Side-chain swaps in a minibinder against ATP synthase subunit delta

A phenylalanine on one of the target's helices offers its aromatic ring to the binder, in a site that mixes small alanines and larger nonpolar side chains with several arginines. The target is ATP synthase subunit delta from Chloroflexota, possibly a single domain of it, and the binder is a 64-residue minibinder with three helices.

Target sequence: MAKAPIAKRYAQALFSLAEAEGKQEAWMDSLSGIAEGLADPSATLFFNEPRIPAARKAEAAAQAAAGADPLVRNFVGLLVQRQAVGSFGAVVSEYGRLLNESLGRVQASVTSAVPISAEQQSTLTASLGAMLDKEVVLDVQEDSDIIGGIVVRVGDQIIDGSVRSRLNGLRQSLERQGLPRTARETEERA

Starting binder: SDLPAEYMSDEQLKQAIRNYRVNEAGREESSRLPAAFIRMVKEQLAKGGTDEDALEIFIKKYRQ

Predicted starting complex, target first:
């Protein structure tokens, strides 16, 4: 099974708890800080060592998260005890997606074979926002090895090179006409 | 319950998070383990050793 379904399940449960307490954004800040610490290679080596008992690892992780809400600390400890700490980054990423969605935002990532200027990023963000009828949080990466020169991901869906053609046309059309097409083109291609 | 997360309902996962008890399992010395290990890694690298060398030393010290 892929790690993403497990991370999604944890993130959904955790976000639901955060909503019940009205602390969705505060928990995001805490989770991000913990994820940064756990990404340290020495921390990874420590938590992956089978000779260290799982209960001791959970104690260490929970104490490292001592400034967080008690339920966040519980979650971190539980995840370590279940030997799933390697999924923590993915859980936080998915939690962030749920948070953005609740605020009327959608995460989109663009991987490009060539650099995209800040102005082009802003235009693309506006074009995607108009097409999806949502505020877009754009993340841009460069990878000269990609096929087709550009890959756009919206939520869990990967938008292929034929969508690249439409995004370019949509941007030109928006600059001339000011109207988006629809968000449904990504669903039709999924 | 010890079901894998992909087989648990949302309510079961929320309940597992709520019911987890750090204080019942926790000891203060455990909270220092990552920092102590990171320190040992730095010491071993300075000597030309590896992070695996530091881990072996840490495990021996931890078991004492």

At the start, binder helix 1 lies along the target's Arg9, Tyr10, Ala13 and Leu17. Helices 2 and 3 meet the target between Ser42 and Gln63, a stretch that includes that phenylalanine, Phe46. All structures and binding changes here are computed predictions, not measurements.

1. What does P34F do in binder helix 2? Predicted affinity rises sharply. Proline rests against the target's Phe46 and Ala60, whereas the new ring lies among Ala43, Phe46 and Phe47. The binder's Arg27 also moves away from the like charge of target Arg56 and hydrogen-bonds to Gln63. Filling an aromatic patch probably explains much of the gain, and removing a proline may also steady the helix. The swap is carried forward.

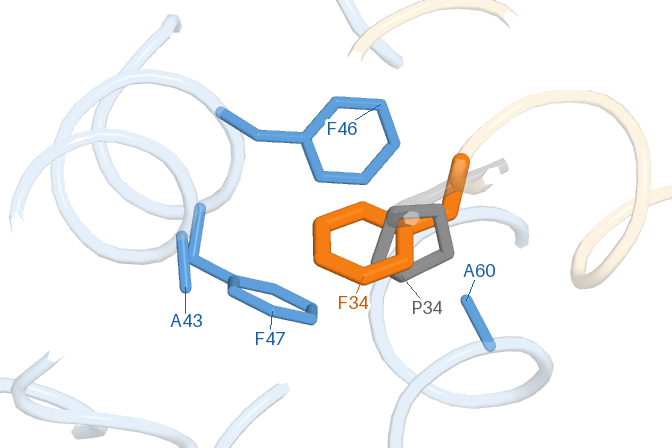
P34F, with the old side chain in gray, the new one in orange, and target Ala43, Phe46, Phe47 and Ala60 in blue. Throughout, dashed lines are the polar contacts of just the one model drawn; only those that persist from model to model count as bonds in the text.

2. How does Y62D, at the end of helix 3, fare? It is predicted to weaken binding relative to the best design so far. Tyrosine leans on the target's Pro53, while aspartate finds no lasting partner, and the binder's Arg27 loses its hold on target Gln63. Aromatic rings pair well with proline, and a short, charged side chain is probably a poor substitute. Tyr62 stays.

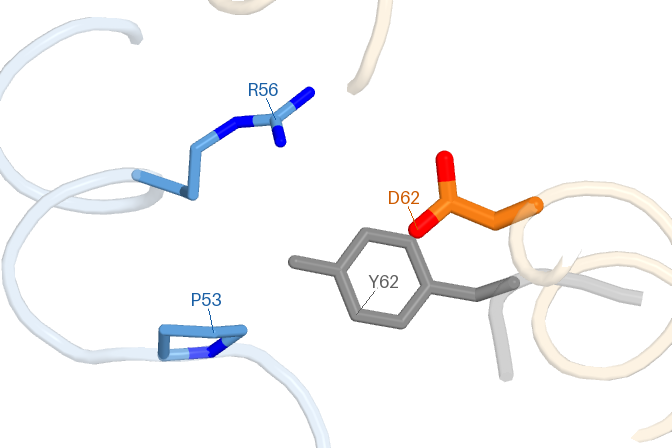
Y62D beside target Pro53 and Arg56.

3. Does L3E matter in the binder's opening loop? The swap is predicted to be neutral. Leu3 has a backbone hydrogen bond with the target's Arg82, and glutamate keeps no regular contact, although its charge might seem to suit an arginine. This end of the binder appears to contribute little, and leucine is retained.

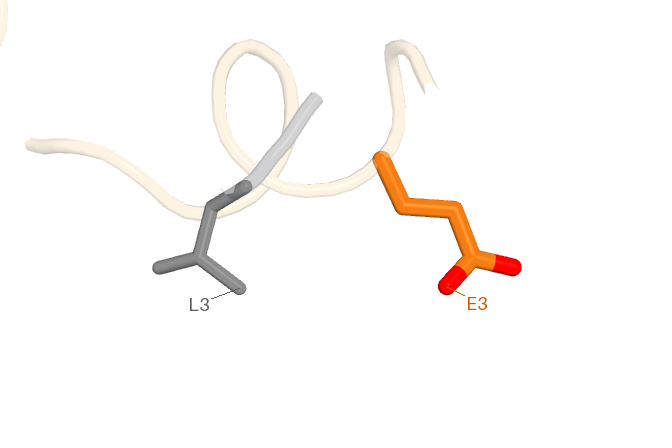
L3E, with the old binder laid onto the new pose and no target residue near enough to be drawn.

4. What follows from R18F in helix 1? Predicted affinity is about the same. Arginine lies against the target's Leu17, phenylalanine meets Leu71 instead, and the backbone hydrogen bond with target Asn74 survives. Exchanging one leucine neighbor for another looks like an even trade. The swap is not kept.

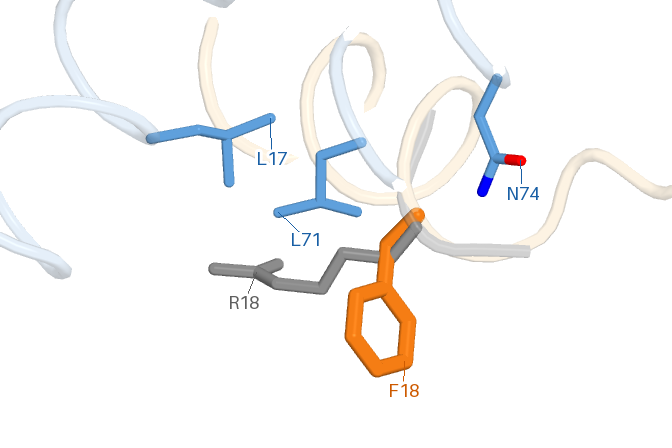
R18F with target Leu17, Leu71 and Asn74.

5. How does a candidate with R27N in helix 2 compare? It is a poorer predicted binder. Arginine both lies along the target's Gln63 and hydrogen-bonds to it, whereas asparagine touches only Glu59. The binder's Ile38 also parts from target Ser42. A short polar side chain probably covers this face of the target helix less well than arginine's long carbon stem. The candidate is set aside.

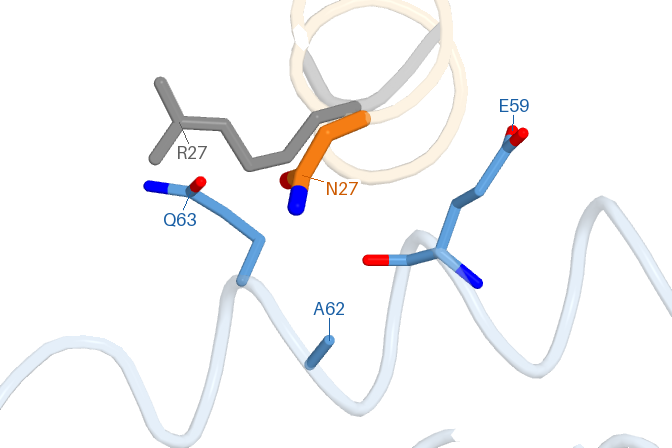
R27N facing target Glu59, Ala62 and Gln63.

6. What is the effect of L13M in helix 1? Predicted binding is essentially unchanged. Methionine sits against the same target residues as leucine: Arg9, Tyr10 and Ala13. A salt bridge from binder Asp10 to target Arg9 disappears, while binder Tyr20 gains a hydrogen bond to the backbone of target Gly77. Either nonpolar side chain seems to fit, and Leu13 remains.

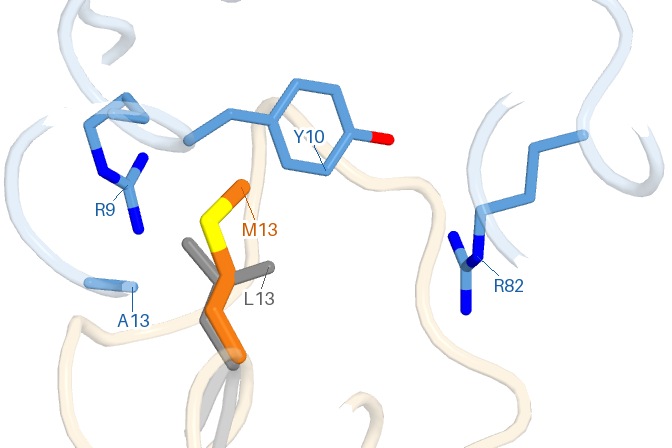
L13M among target Arg9, Tyr10, Ala13 and Arg82.

7. Does S31A in helix 2 shift the prediction? It is predicted to be neutral. Serine and alanine both touch the target's Gln63, which suggests that the hydroxyl adds little here. The binder's Ile38 loses contact with target Ser42 at no evident cost. The best design so far keeps Ser31.

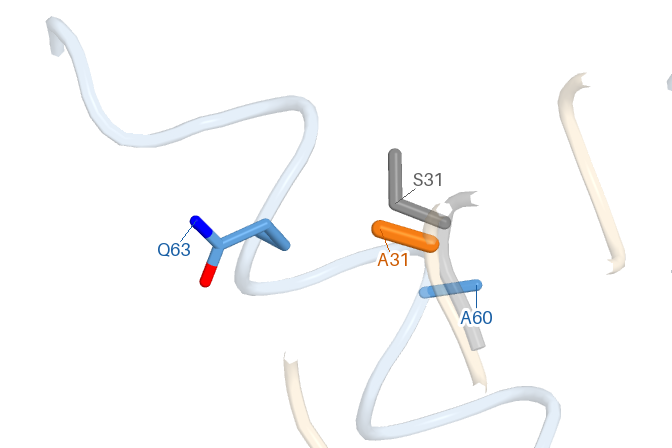
S31A near target Ala60 and Gln63.

8. What happens with L55Y in helix 3? Predicted affinity falls. Leucine contacts the target's Leu45 and Glu49, while tyrosine leaves Leu45 and reaches Arg51 and Ile52. Other contacts rearrange: binder Phe58 loses target Phe46, for example, and binder Lys42 gains a salt bridge with target Asp40. The larger ring may fit poorly where leucine sits, though no single contact clearly accounts for the result. Leu55 stays.

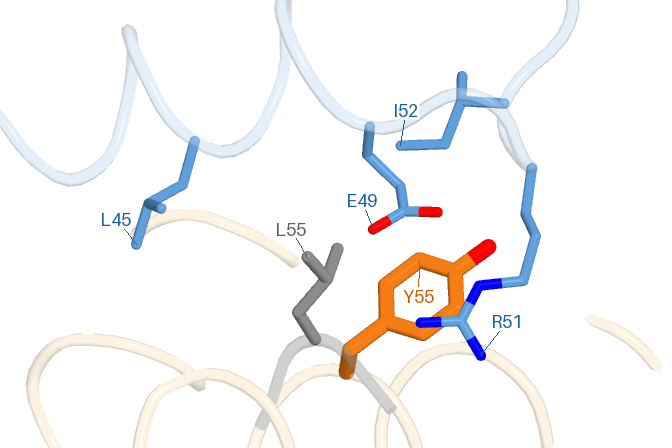
L55Y with target Leu45, Glu49, Arg51 and Ile52.

9. How does Y62R fare at the end of helix 3? It is predicted to be deleterious. Arginine gives up tyrosine's contact with target Pro53 without settling anywhere else, and binder Phe58 separates from target Ile52. Since aspartate is also unfavorable here, loss of the ring is a likelier explanation than the sign of the charge. Tyrosine is again retained.

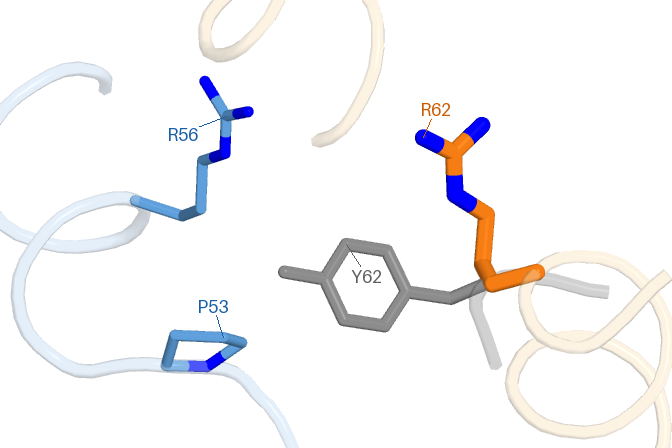
Y62R beside target Pro53 and Arg56.

10. What does R27I do in helix 2? It is predicted to strengthen binding. Isoleucine cannot make arginine's hydrogen bond to target Gln63, but it nestles against Glu59, Ala62 and Gln63, and binder Asn23 gains a hydrogen bond to Glu59. Taken with the asparagine result, this suggests that nonpolar coverage matters more here than a polar tip, since even glutamate and glutamine offer carbon stems to lie against. Ile27 joins Phe34 in the best design so far.

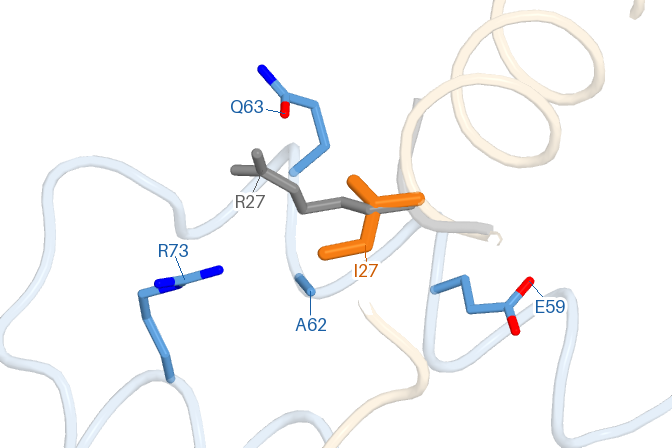
R27I with target Glu59, Ala62, Gln63 and Arg73.

11. Does E6D make a difference in the opening loop? Predicted affinity holds level. Glutamate rests on the target's Ile6, whereas the shorter aspartate only grazes Ile6 and Arg9. The negative charge is preserved, and the closer contact is apparently worth little. The swap is not carried forward.

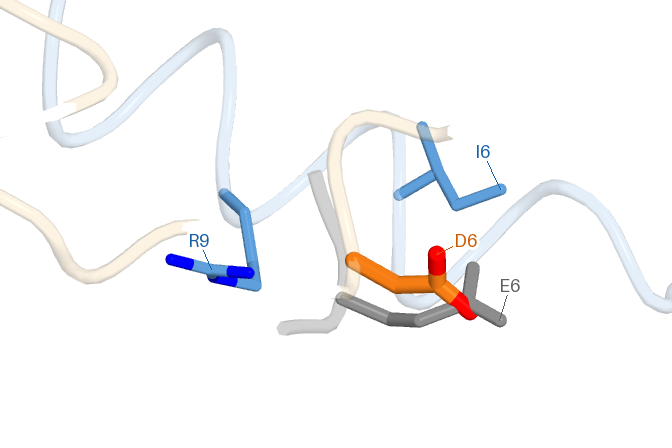
E6D near target Ile6 and Arg9.

12. What comes of S9D, just before helix 1? The candidate is a comparable predicted binder. Serine only brushes the target's Arg9, and aspartate makes no persistent contact. Placing an acid near an arginine does not guarantee a salt bridge, and none appears here. The binder keeps Ser9.

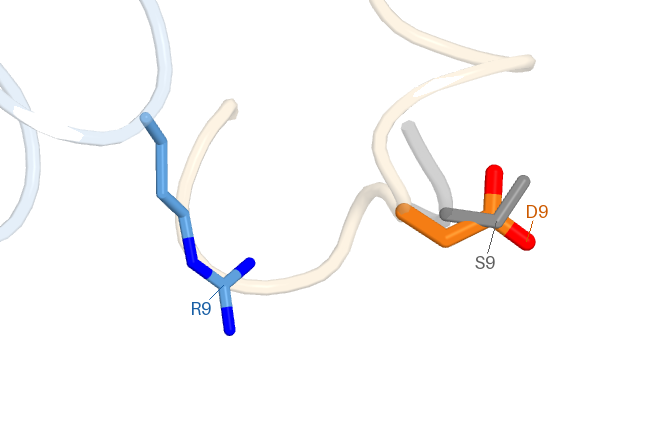
S9D with target Arg9.

13. How does V41I in helix 2 compare? It is predicted to be neutral. Isoleucine keeps valine's contact with target Ser42 and extends to Leu45. Nearby, binder Phe37 trades target Ser42 for Ile52, and binder Phe58 loses target Phe46. The gains and losses may simply cancel, and Val41 stays.

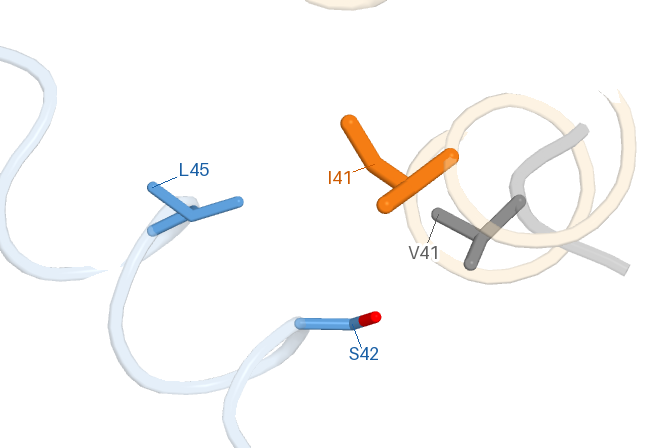
V41I next to target Ser42 and Leu45.

14. What is the effect of F37S in helix 2? It is predicted to weaken binding. Phenylalanine spans the target's Ser42, Leu45 and Phe46, while serine hardly reaches Phe46. The small polar residue probably leaves this largely nonpolar surface uncovered, and new contacts from binder Ile38 to target Ala43 and binder Ile59 to target Glu49 do not compensate. Phe37 is retained.

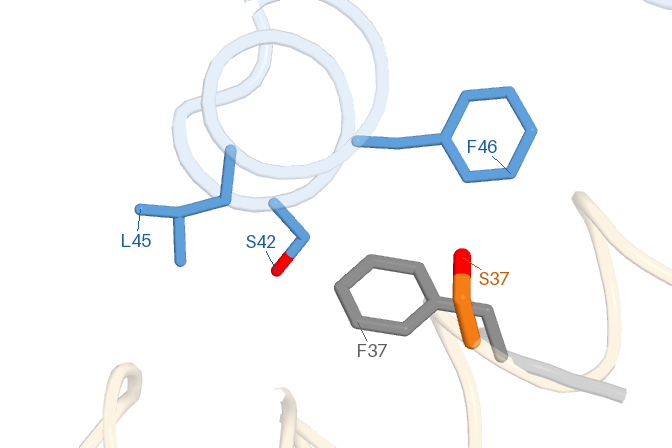
F37S facing target Ser42, Leu45 and Phe46.

15. What happens with R63F in the tail after helix 3? Predicted affinity rises. Arginine has no stable contact with the target, whereas phenylalanine settles against Ile52 and Pro53. The ring likely helps by extending the nonpolar interface over this target loop. Phe63 is carried forward with Phe34 and Ile27.

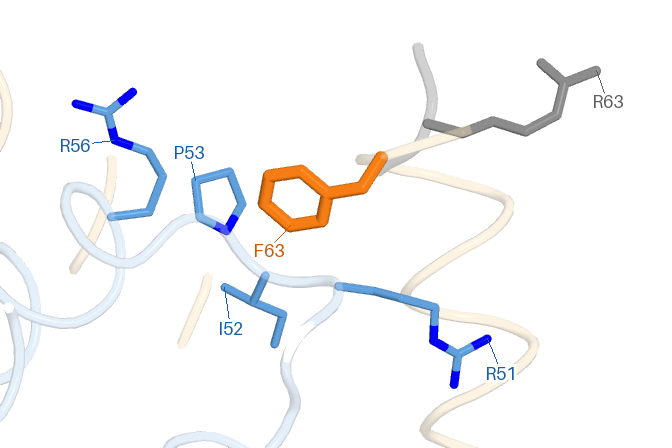
R63F with target Arg51, Ile52, Pro53 and Arg56.

16. How does I38L fare in helix 2? Predicted binding stays about the same. Isoleucine sits against the target's Ser42, and leucine makes only a glancing contact with it. This looks like a peripheral position where the branching of the side chain matters little. Ile38 remains.

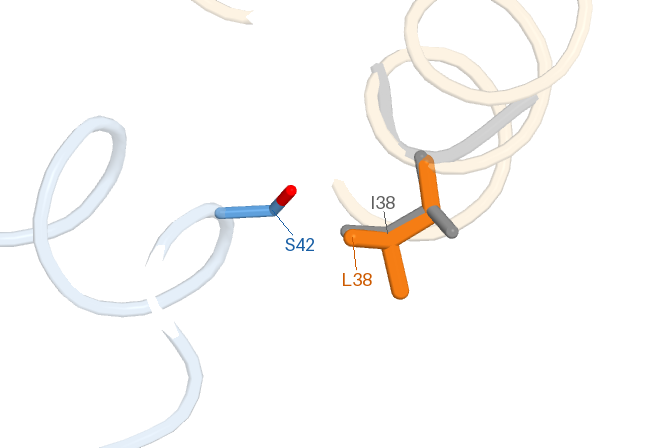
I38L beside target Ser42.

The best design overall is R27I/P34F/R63F, a far better predicted binder than the start, with a confidently modelled interface.

Final binder: SDLPAEYMSDEQLKQAIRNYRVNEAGIEESSRLFAAFIRMVKEQLAKGGTDEDALEIFIKKYFQ

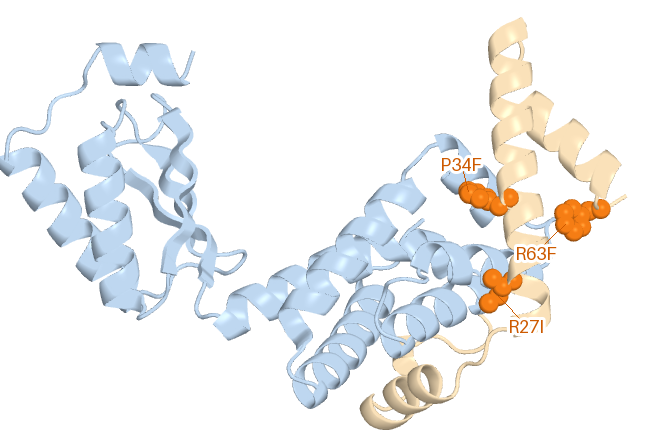
The whole final complex, with the target in pale blue, the binder in pale orange and the side chains of R27I/P34F/R63F as orange spheres.

The predictions favor nonpolar coverage of the target's Phe46 and its surroundings. Phenylalanine at binder position 34 gives the largest gain, and Phe37 covers the adjoining surface at target Leu45. Position 27 does best with isoleucine against target Glu59, Ala62 and Gln63, and position 63 with phenylalanine against target Ile52 and Pro53. Elsewhere, binder Leu13, Lys14 and Ile17 lie along the target's first helix, and Tyr20 lies against target Asn74 and Leu78. Of these, only position 13 is varied, and it accepts methionine.

The predictions disfavor asparagine at binder position 27, serine at 37 and tyrosine in place of Leu55. They also prefer tyrosine to aspartate or arginine at 62, although those comparisons lack Phe63, and Tyr62 is not among the final design's steady contacts. Acidic swaps in the opening loop and conservative swaps at 31, 38 and 41 bring no predicted benefit.